The starting design is a nanobody set against an RNA-binding S4 domain-containing protein from Bacillota.

Target sequence: MEAKDKSDQLFLHRLEDLSRKAIAMNWMTYTDFLDLHQLSLAKSFLNKSGLYYQAYGGYAQAERVMLFLYPSEASTGFDYDYDDHVMYIRVQLPVIMSGKSLTHRDYLGSLMSLGIERKLIGDLLVDEQGMSLVCMATIGDFIMDQIVSIGRTKVNLKQITKADFEIMNEQNYDHIKGTVASLRLDNILKLGIGLSRQNSVHYIQMGRVFINGKETSQTSRIVKAKDIISIRGIGKIRLACIGKITKKNRIVVEIDRYQ

Starting nanobody: QVQLVESGGGLVQAGGSLRLSCTASGRTDSLDSVAWFRQAPGKERDRVSAINLENGNAWYHDSVKGRFTISRDNAKNTVYLQMNSLKPEDTAVYYCAAGEGFGGIPASLMYYWGQGTQVTVSS

The predicted pose of the binder on its target:
Amino acid sequence: MEAKDKSDQLFLHRLEDLSRKAIAMNWMTYTDFLDLHQLSLAKSFLNKSGLYYQAYGGYAQAERVMLFLYPSEASTGFDYDYDDHVMYIRVQLPVIMSGKSLTHRDYLGSLMSLGIERKLIGDLLVDEQGMSLVCMATIGDFIMDQIVSIGRTKVNLKQITKADFEIMNEQNYDHIKGTVASLRLDNILKLGIGLSRQNSVHYIQMGRVFINGKETSQTSRIVKAKDIISIRGIGKIRLACIGKITKKNRIVVEIDRYQ
Amino acid sequence: QVQLVESGGGLVQAGGSLRLSCTASGRTDSLDSVAWFRQAPGKERDRVSAINLENGNAWYHDSVKGRFTISRDNAKNTVYLQMNSLKPEDTAVYYCAAGEGFGGIPASLMYYWGQGTQVTVSS
Repeated sequence: MEAKDKSDQLFLHRLEDLSRKAIAMNWMTYTDFLDLHQLSLAKSFLNKSGLYYQAYGGYAQAERVMLFLYPSEASTGFDYDYDDHVMYIRVQLPVIMSGKSLTHRDYLGSLMSLGIERKLIGDLLVDEQGMSLVCMATIGDFIMDQIVSIGRTKVNLKQITKADFEIMNEQNYDHIKGTVASLRLDNILKLGIGLSRQNSVHYIQMGRVFINGKETSQTSRIVKAKDIISIRGIGKIRLACIGKITKKNRIVVEIDRYQ
Repeated sequence: QVQLVESGGGLVQAGGSLRLSCTASGRTDSLDSVAWFRQAPGKERDRVSAINLENGNAWYHDSVKGRFTISRDNAKNTVYLQMNSLKPEDTAVYYCAAGEGFGGIPASLMYYWGQGTQVTVSS
């Protein structure tokens, strides 16, 4: 019907093919990096099929993950080093330029300008001194060789360890704890971004708000734990935890705000 | 953050039974599965069983298949491991773990771990 529905159908057909191949060959198969919408579709499909699967994006709680599929007849997981499929790269800004930060969009835009497909790139962790990324191992050397600048800013690249990447991840969020009257999208945006409820409603109705990568126009849409909400041009948050109900009938929530 | 608390360990004679519980709290709604691991003295943690929290499907390591049964109570955020026909080689510290996936997932890929509960099977 619509292009997005067709794209979802094509993705599920590919996932079905990978699943059949895993069963037929008694062999692990895997996807490229998935966005949150694709991951949700894939998990729904896999849970119906009864296949075993492991999500892996190079580190714990990665947003963008690959899915590794293996036959349900296998009584053990394979002794498989999932890290063989990824590479961790540090992009370092010059010291003299450290007063000006580059954004996630700047870094991603430079990668995409090389013709690299987004599905080969995992998460980008941006900080004041640069950016650290996870990518498919097969594209890592190409990135290291071809990226010499981000926009007009000359940069240095080096391969780093998983441990180095995980240290940088621990520094990449503001954590916000507060309460909301309900888990409505407009309430979550008010707390997490600091917009008035009226401004939150305005951005939602303008089509600038996305939940797990999908445009959302319903202000009353109920946000679930781990949902990632972005406002184009403004910011990105994750509803990290839904807690207890207070004596005043408000819901305690924890929100991770991306830098 | 997810907190996992095990209970139900103890001393039992060979051929006996124990039921372990793993209760989860915190950010639990993103978890796909809960798994049990065990670690005998001087050995690495090894996979025992896992349960898919969405559909209840179970995975078992061959060494426990037919003797152990994993189950869940989603209302209590609790997973159970019923261990029957226990053998001295089942003696270990048992850990529950949680993560994003389902099956015989290696310990290195589990995000959250409990503190462990001792199971001792005497001959």

Structures and binding changes alike are computed rather than measured. Numbering is sequential along each chain, not by an antibody scheme.

The binder's CDR3 loop lies along a target strand, with E100 and F102 making backbone hydrogen bonds to target A55 and Y53. Binder E100 and D32 form salt bridges with target K43, while CDR2 reaches target N47 and Y52. Each candidate alters the baseline, the best nanobody so far.

Q: E54 in CDR2 grazes target N47. True or false: E54N changes predicted binding very little.

A: False; it improves, and E54N joins the baseline. N54 still only grazes that residue, but the pose shifts: binder K65 gains a salt bridge to target E73, and binder D29 leaves target A225. Local contacts do not explain the gain.

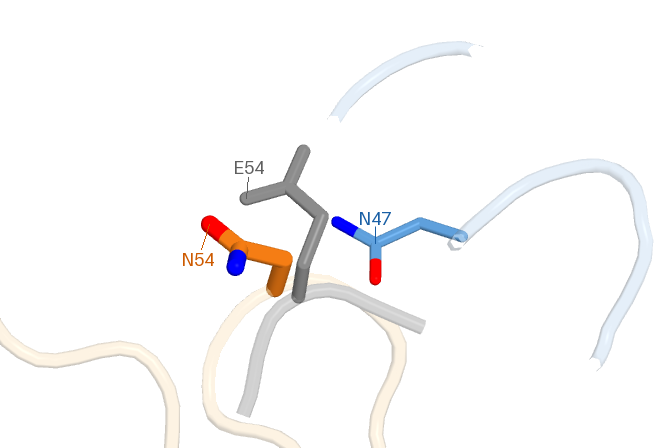
E54N beside target N47, with the old side chain gray, the new one orange and target residues blue. Only one of the repeated predictions is pictured each time, with dashes for its possible hydrogen bonds; the text goes by what most predictions agree on, which may be fewer bonds.

Q: E100 in CDR3 pairs with target K43 and hydrogen-bonds through its backbone to target Q54 and A55. Does E100Q tighten or loosen modelled binding?

A: It loosens it. In a shifted pose, Q100 keeps the backbone bonds and hydrogen-bonds to target K43, but its salt bridge and binder K65's disappear. The negative charge probably matters.

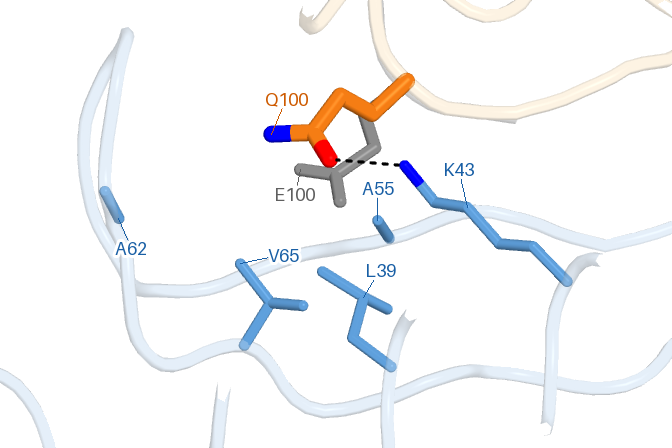
E100Q near target K43 and A55, with the old binder laid onto the new pose.

Q: In what direction, if any, does E100I, replacing that same partner of target K43, move predicted binding?

A: Sharply downward. No reliable pose emerges, though isoleucine's inability to pair with lysine is a plausible cause.

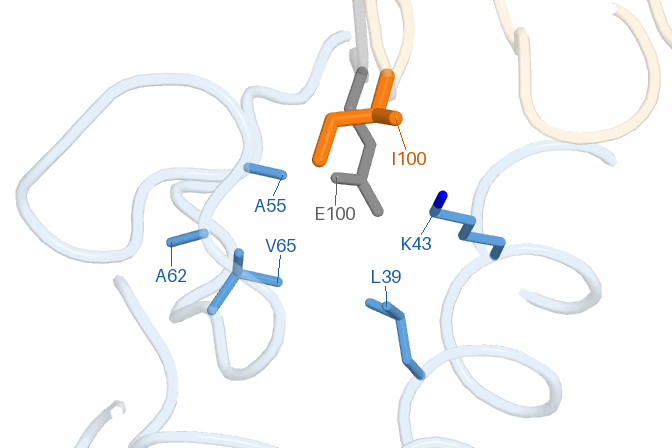
E100I near target K43 and A55, laid onto the earlier pose.

Q: E100 holds target K43, and Y111 in CDR3 rests against target A60 and Q61. True or false: E100P with Y111V changes computed binding very little.

A: False; it deteriorates greatly. Proline, lacking both charge and an amide hydrogen, loses the salt bridge and the backbone bond to target A55. The smaller V111 hardly reaches its former partners. Either substitution could be responsible.

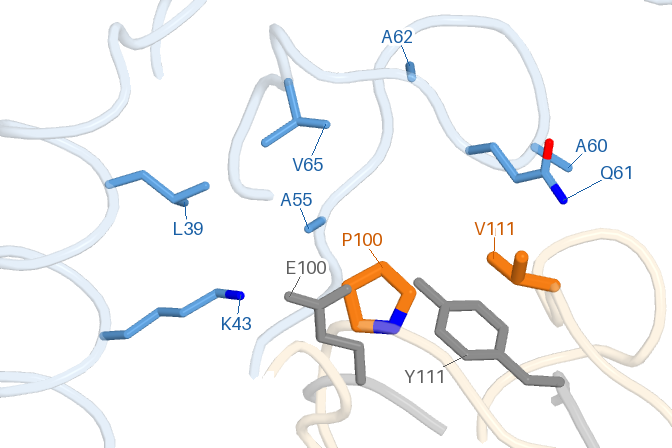
E100P and Y111V with target K43, A55, A60 and Q61.

Q: R27 in CDR1 forms a salt bridge with target D256, and P106 in CDR3 brushes target F78. With R27I and P106I, is predicted binding tightened or loosened?

A: Much loosened. The pose shifts, I27 has no lasting contact, and binder I105 leaves target Q54. New contacts, including I106 against target Y82, apparently cannot compensate, though the substitutions' effects are inseparable.

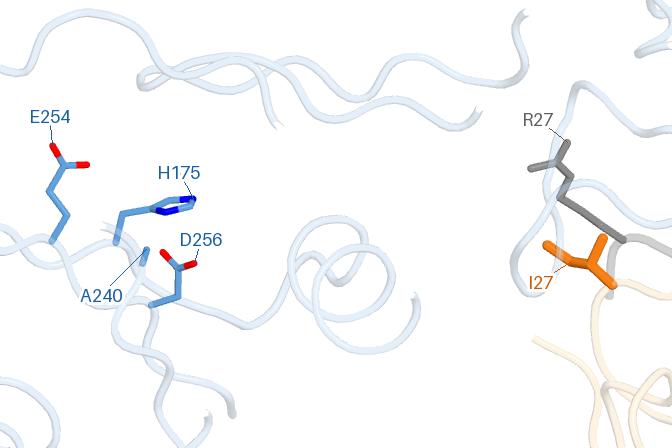
R27I with target H175, A240, E254 and D256.

Q: Which way, if any, does modelled binding move when E100L replaces the glutamate facing target K43?

A: Far downward. L100 keeps the backbone bonds but forms no salt bridge, and binder D32 loses packing against target K43 and Y53. Backbone pairing alone seems insufficient.

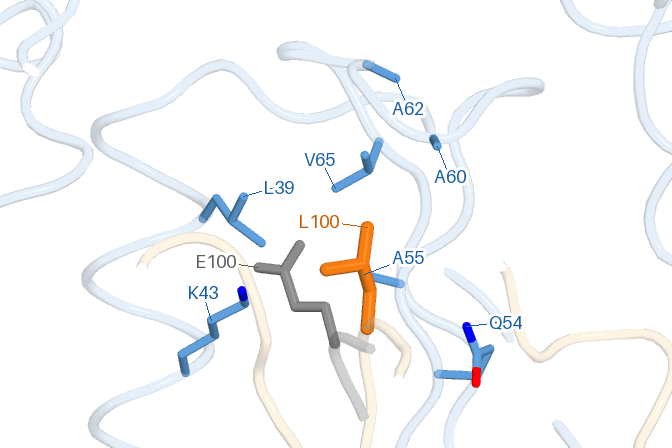
E100L with target K43, Q54 and A55.

Q: N52 in CDR2 hydrogen-bonds to target N47, and G104 in CDR3 skims target T76 and G77. True or false: N52D with G104N changes predicted binding very little.

A: False; it deteriorates severely. The pose is too uncertain to show whether the added charge or the added bulk is responsible.

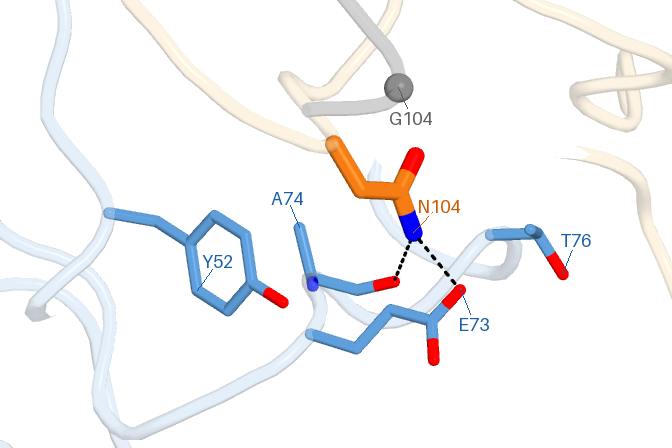
G104N with target Y52, E73, A74 and T76.

Q: W59 in CDR2 lies against target Y52 and E73. Does W59I tighten or loosen computed binding?

A: It loosens it. I59 keeps only target Y52, and binder Y111 loses its packing with target Q61. Tryptophan's broad ring probably covers this surface better.

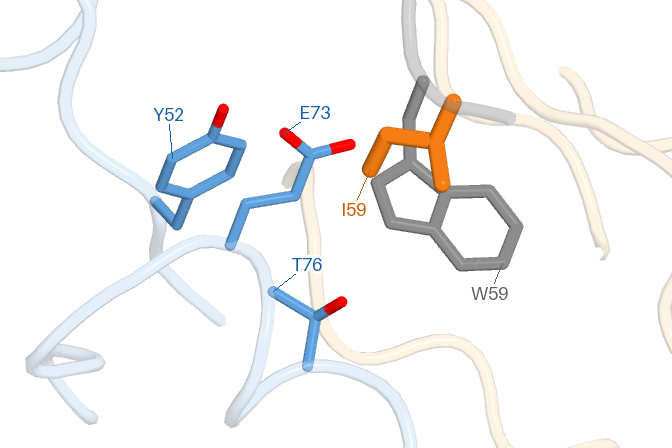
W59I with target Y52, E73 and T76.

Q: L109 in CDR3 nestles against target Q54, Y56 and Y82. In what direction, if any, does L109V move predicted binding?

A: It stays about level, and the baseline keeps leucine. V109 touches the same residues, suggesting that a smaller hydrophobic side chain suffices.

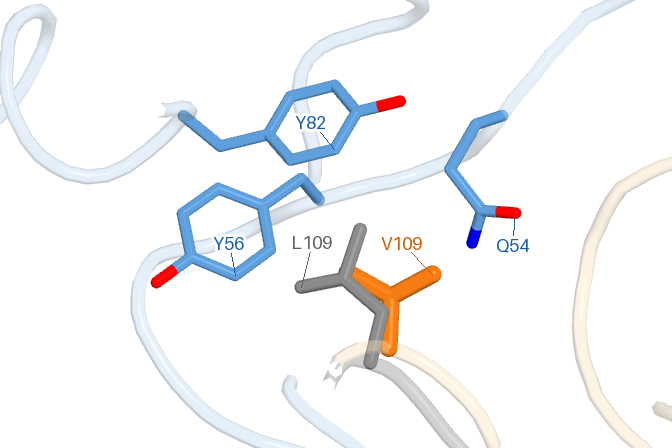
L109V with target Q54, Y56 and Y82.

Q: D32 in CDR1 pairs with target K43 and hydrogen-bonds to target Y53, while N55 in CDR2 bonds to target N47's backbone. True or false: D32G with N55K changes modelled binding very little.

A: False; it falls steeply, leaving no dependable pose. Removing an acid and adding a lysine near target K43 may both be unfavorable.

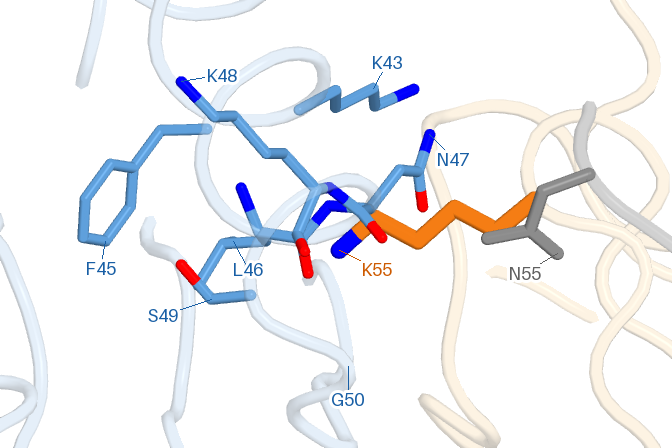
N55K near target K43, N47 and K48, laid onto the earlier pose.

Q: P106 brushes target F78, and Y111 covers target A60 and Q61. With P106I and Y111E, is predicted binding tightened or loosened?

A: Greatly loosened, and the candidate cannot be placed with confidence. Losing proline's rigidity or tyrosine's ring could matter, but neither is tested alone.

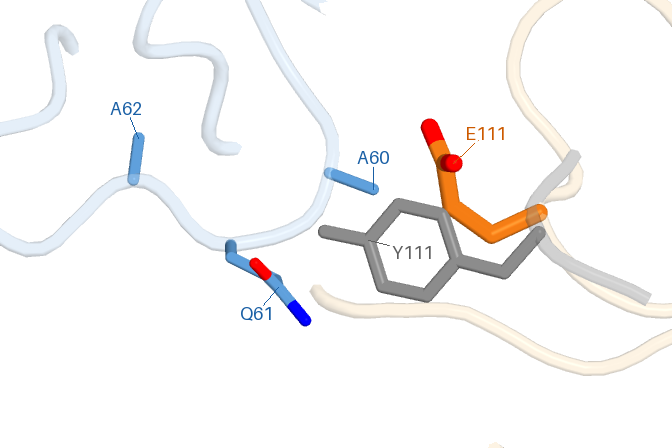
Y111E with target A60, Q61 and A62.

Q: G104 only skims target T76 and G77. Which way, if any, does G104P move computed binding?

A: Upward, and G104P joins the baseline. P104 settles against target Y52, S75 and F78, although binder K65 loses its salt bridge. Proline probably supplies a nonpolar surface for these aromatic rings and may stiffen the loop.

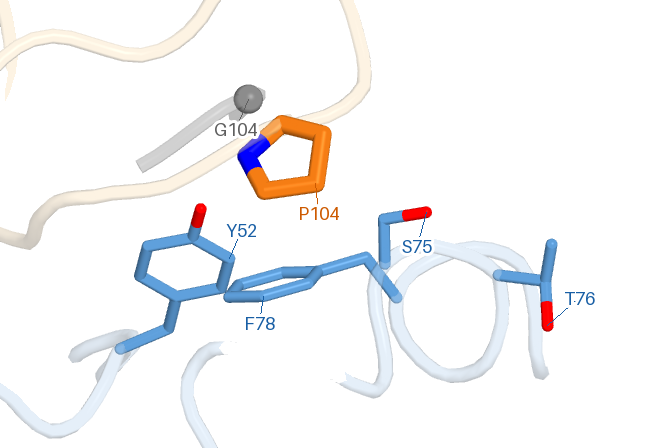
G104P with target Y52, S75, T76 and F78.

Q: E100 still pairs with target K43. True or false: on this baseline, E100L changes predicted binding very little.

A: False; it deteriorates. The backbone bonds survive, but the salt bridge goes, as does binder D32's hydrogen bond to target Y53. Charge again appears important.

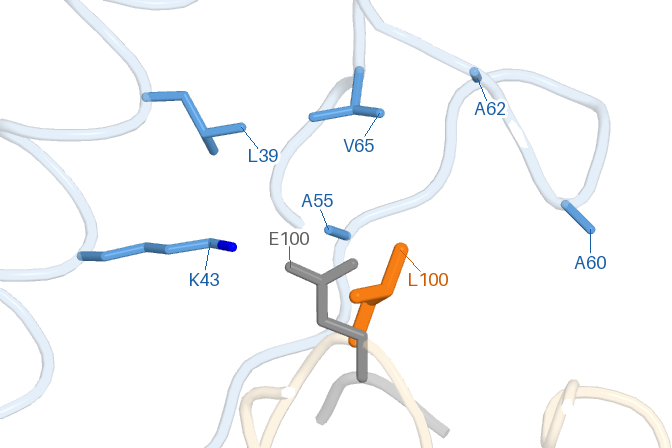
E100L with target L39, K43 and A55.

Q: S30 in CDR1 grazes target K43, while Y112 in CDR3 rests on and hydrogen-bonds to target Q61. With S30G and Y112F, is modelled binding tightened or loosened?

A: Tightened, and both join the baseline. G30 lightly touches target K43 and K226, and F112 stays against target Q61 without the hydrogen bond. These contacts neither explain the gain nor single out a substitution.

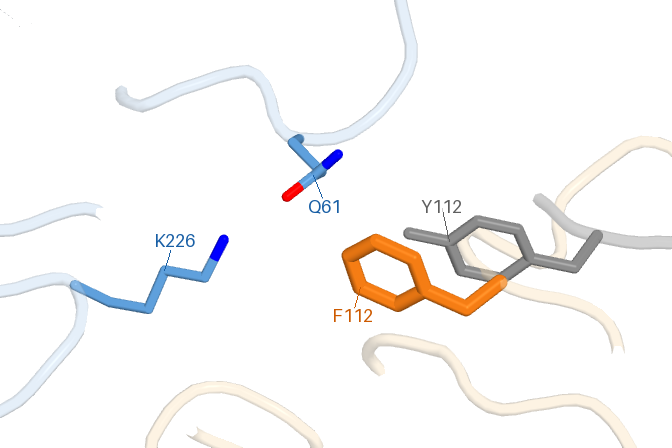
Y112F with target Q61 and K226.

The best design carries S30G, E54N, G104P and Y112F. It is predicted to bind far better than the start, with a confidently modelled interface.

Final nanobody: QVQLVESGGGLVQAGGSLRLSCTASGRTDGLDSVAWFRQAPGKERDRVSAINLNNGNAWYHDSVKGRFTISRDNAKNTVYLQMNSLKPEDTAVYYCAAGEGFGPIPASLMYFWGQGTQVTVSS

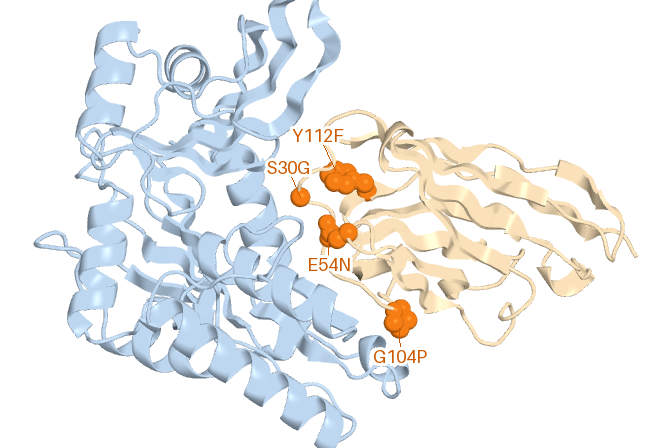
The final complex, with the target pale blue, the binder pale orange and side chains differing from the start as orange spheres.

The predictions favor a CDR3 whose backbone pairs with target Y53 and A55, with glutamate at binder position 100 facing target K43. They also favor proline at 104 against target Y52 and F78, tryptophan at 59, and asparagine over glutamate at 54. Leucine or valine serves at 109.

Paired substitutions give less certain support for keeping binder R27 and P106, an acid at 32, hydrogen-bonding asparagines at 52 and 55, and an aromatic ring at 111. The hydroxyl at 112 appears dispensable. The clearest thing to avoid is removing the charge of binder E100, since every replacement tried, polar or hydrophobic, weakens predicted binding.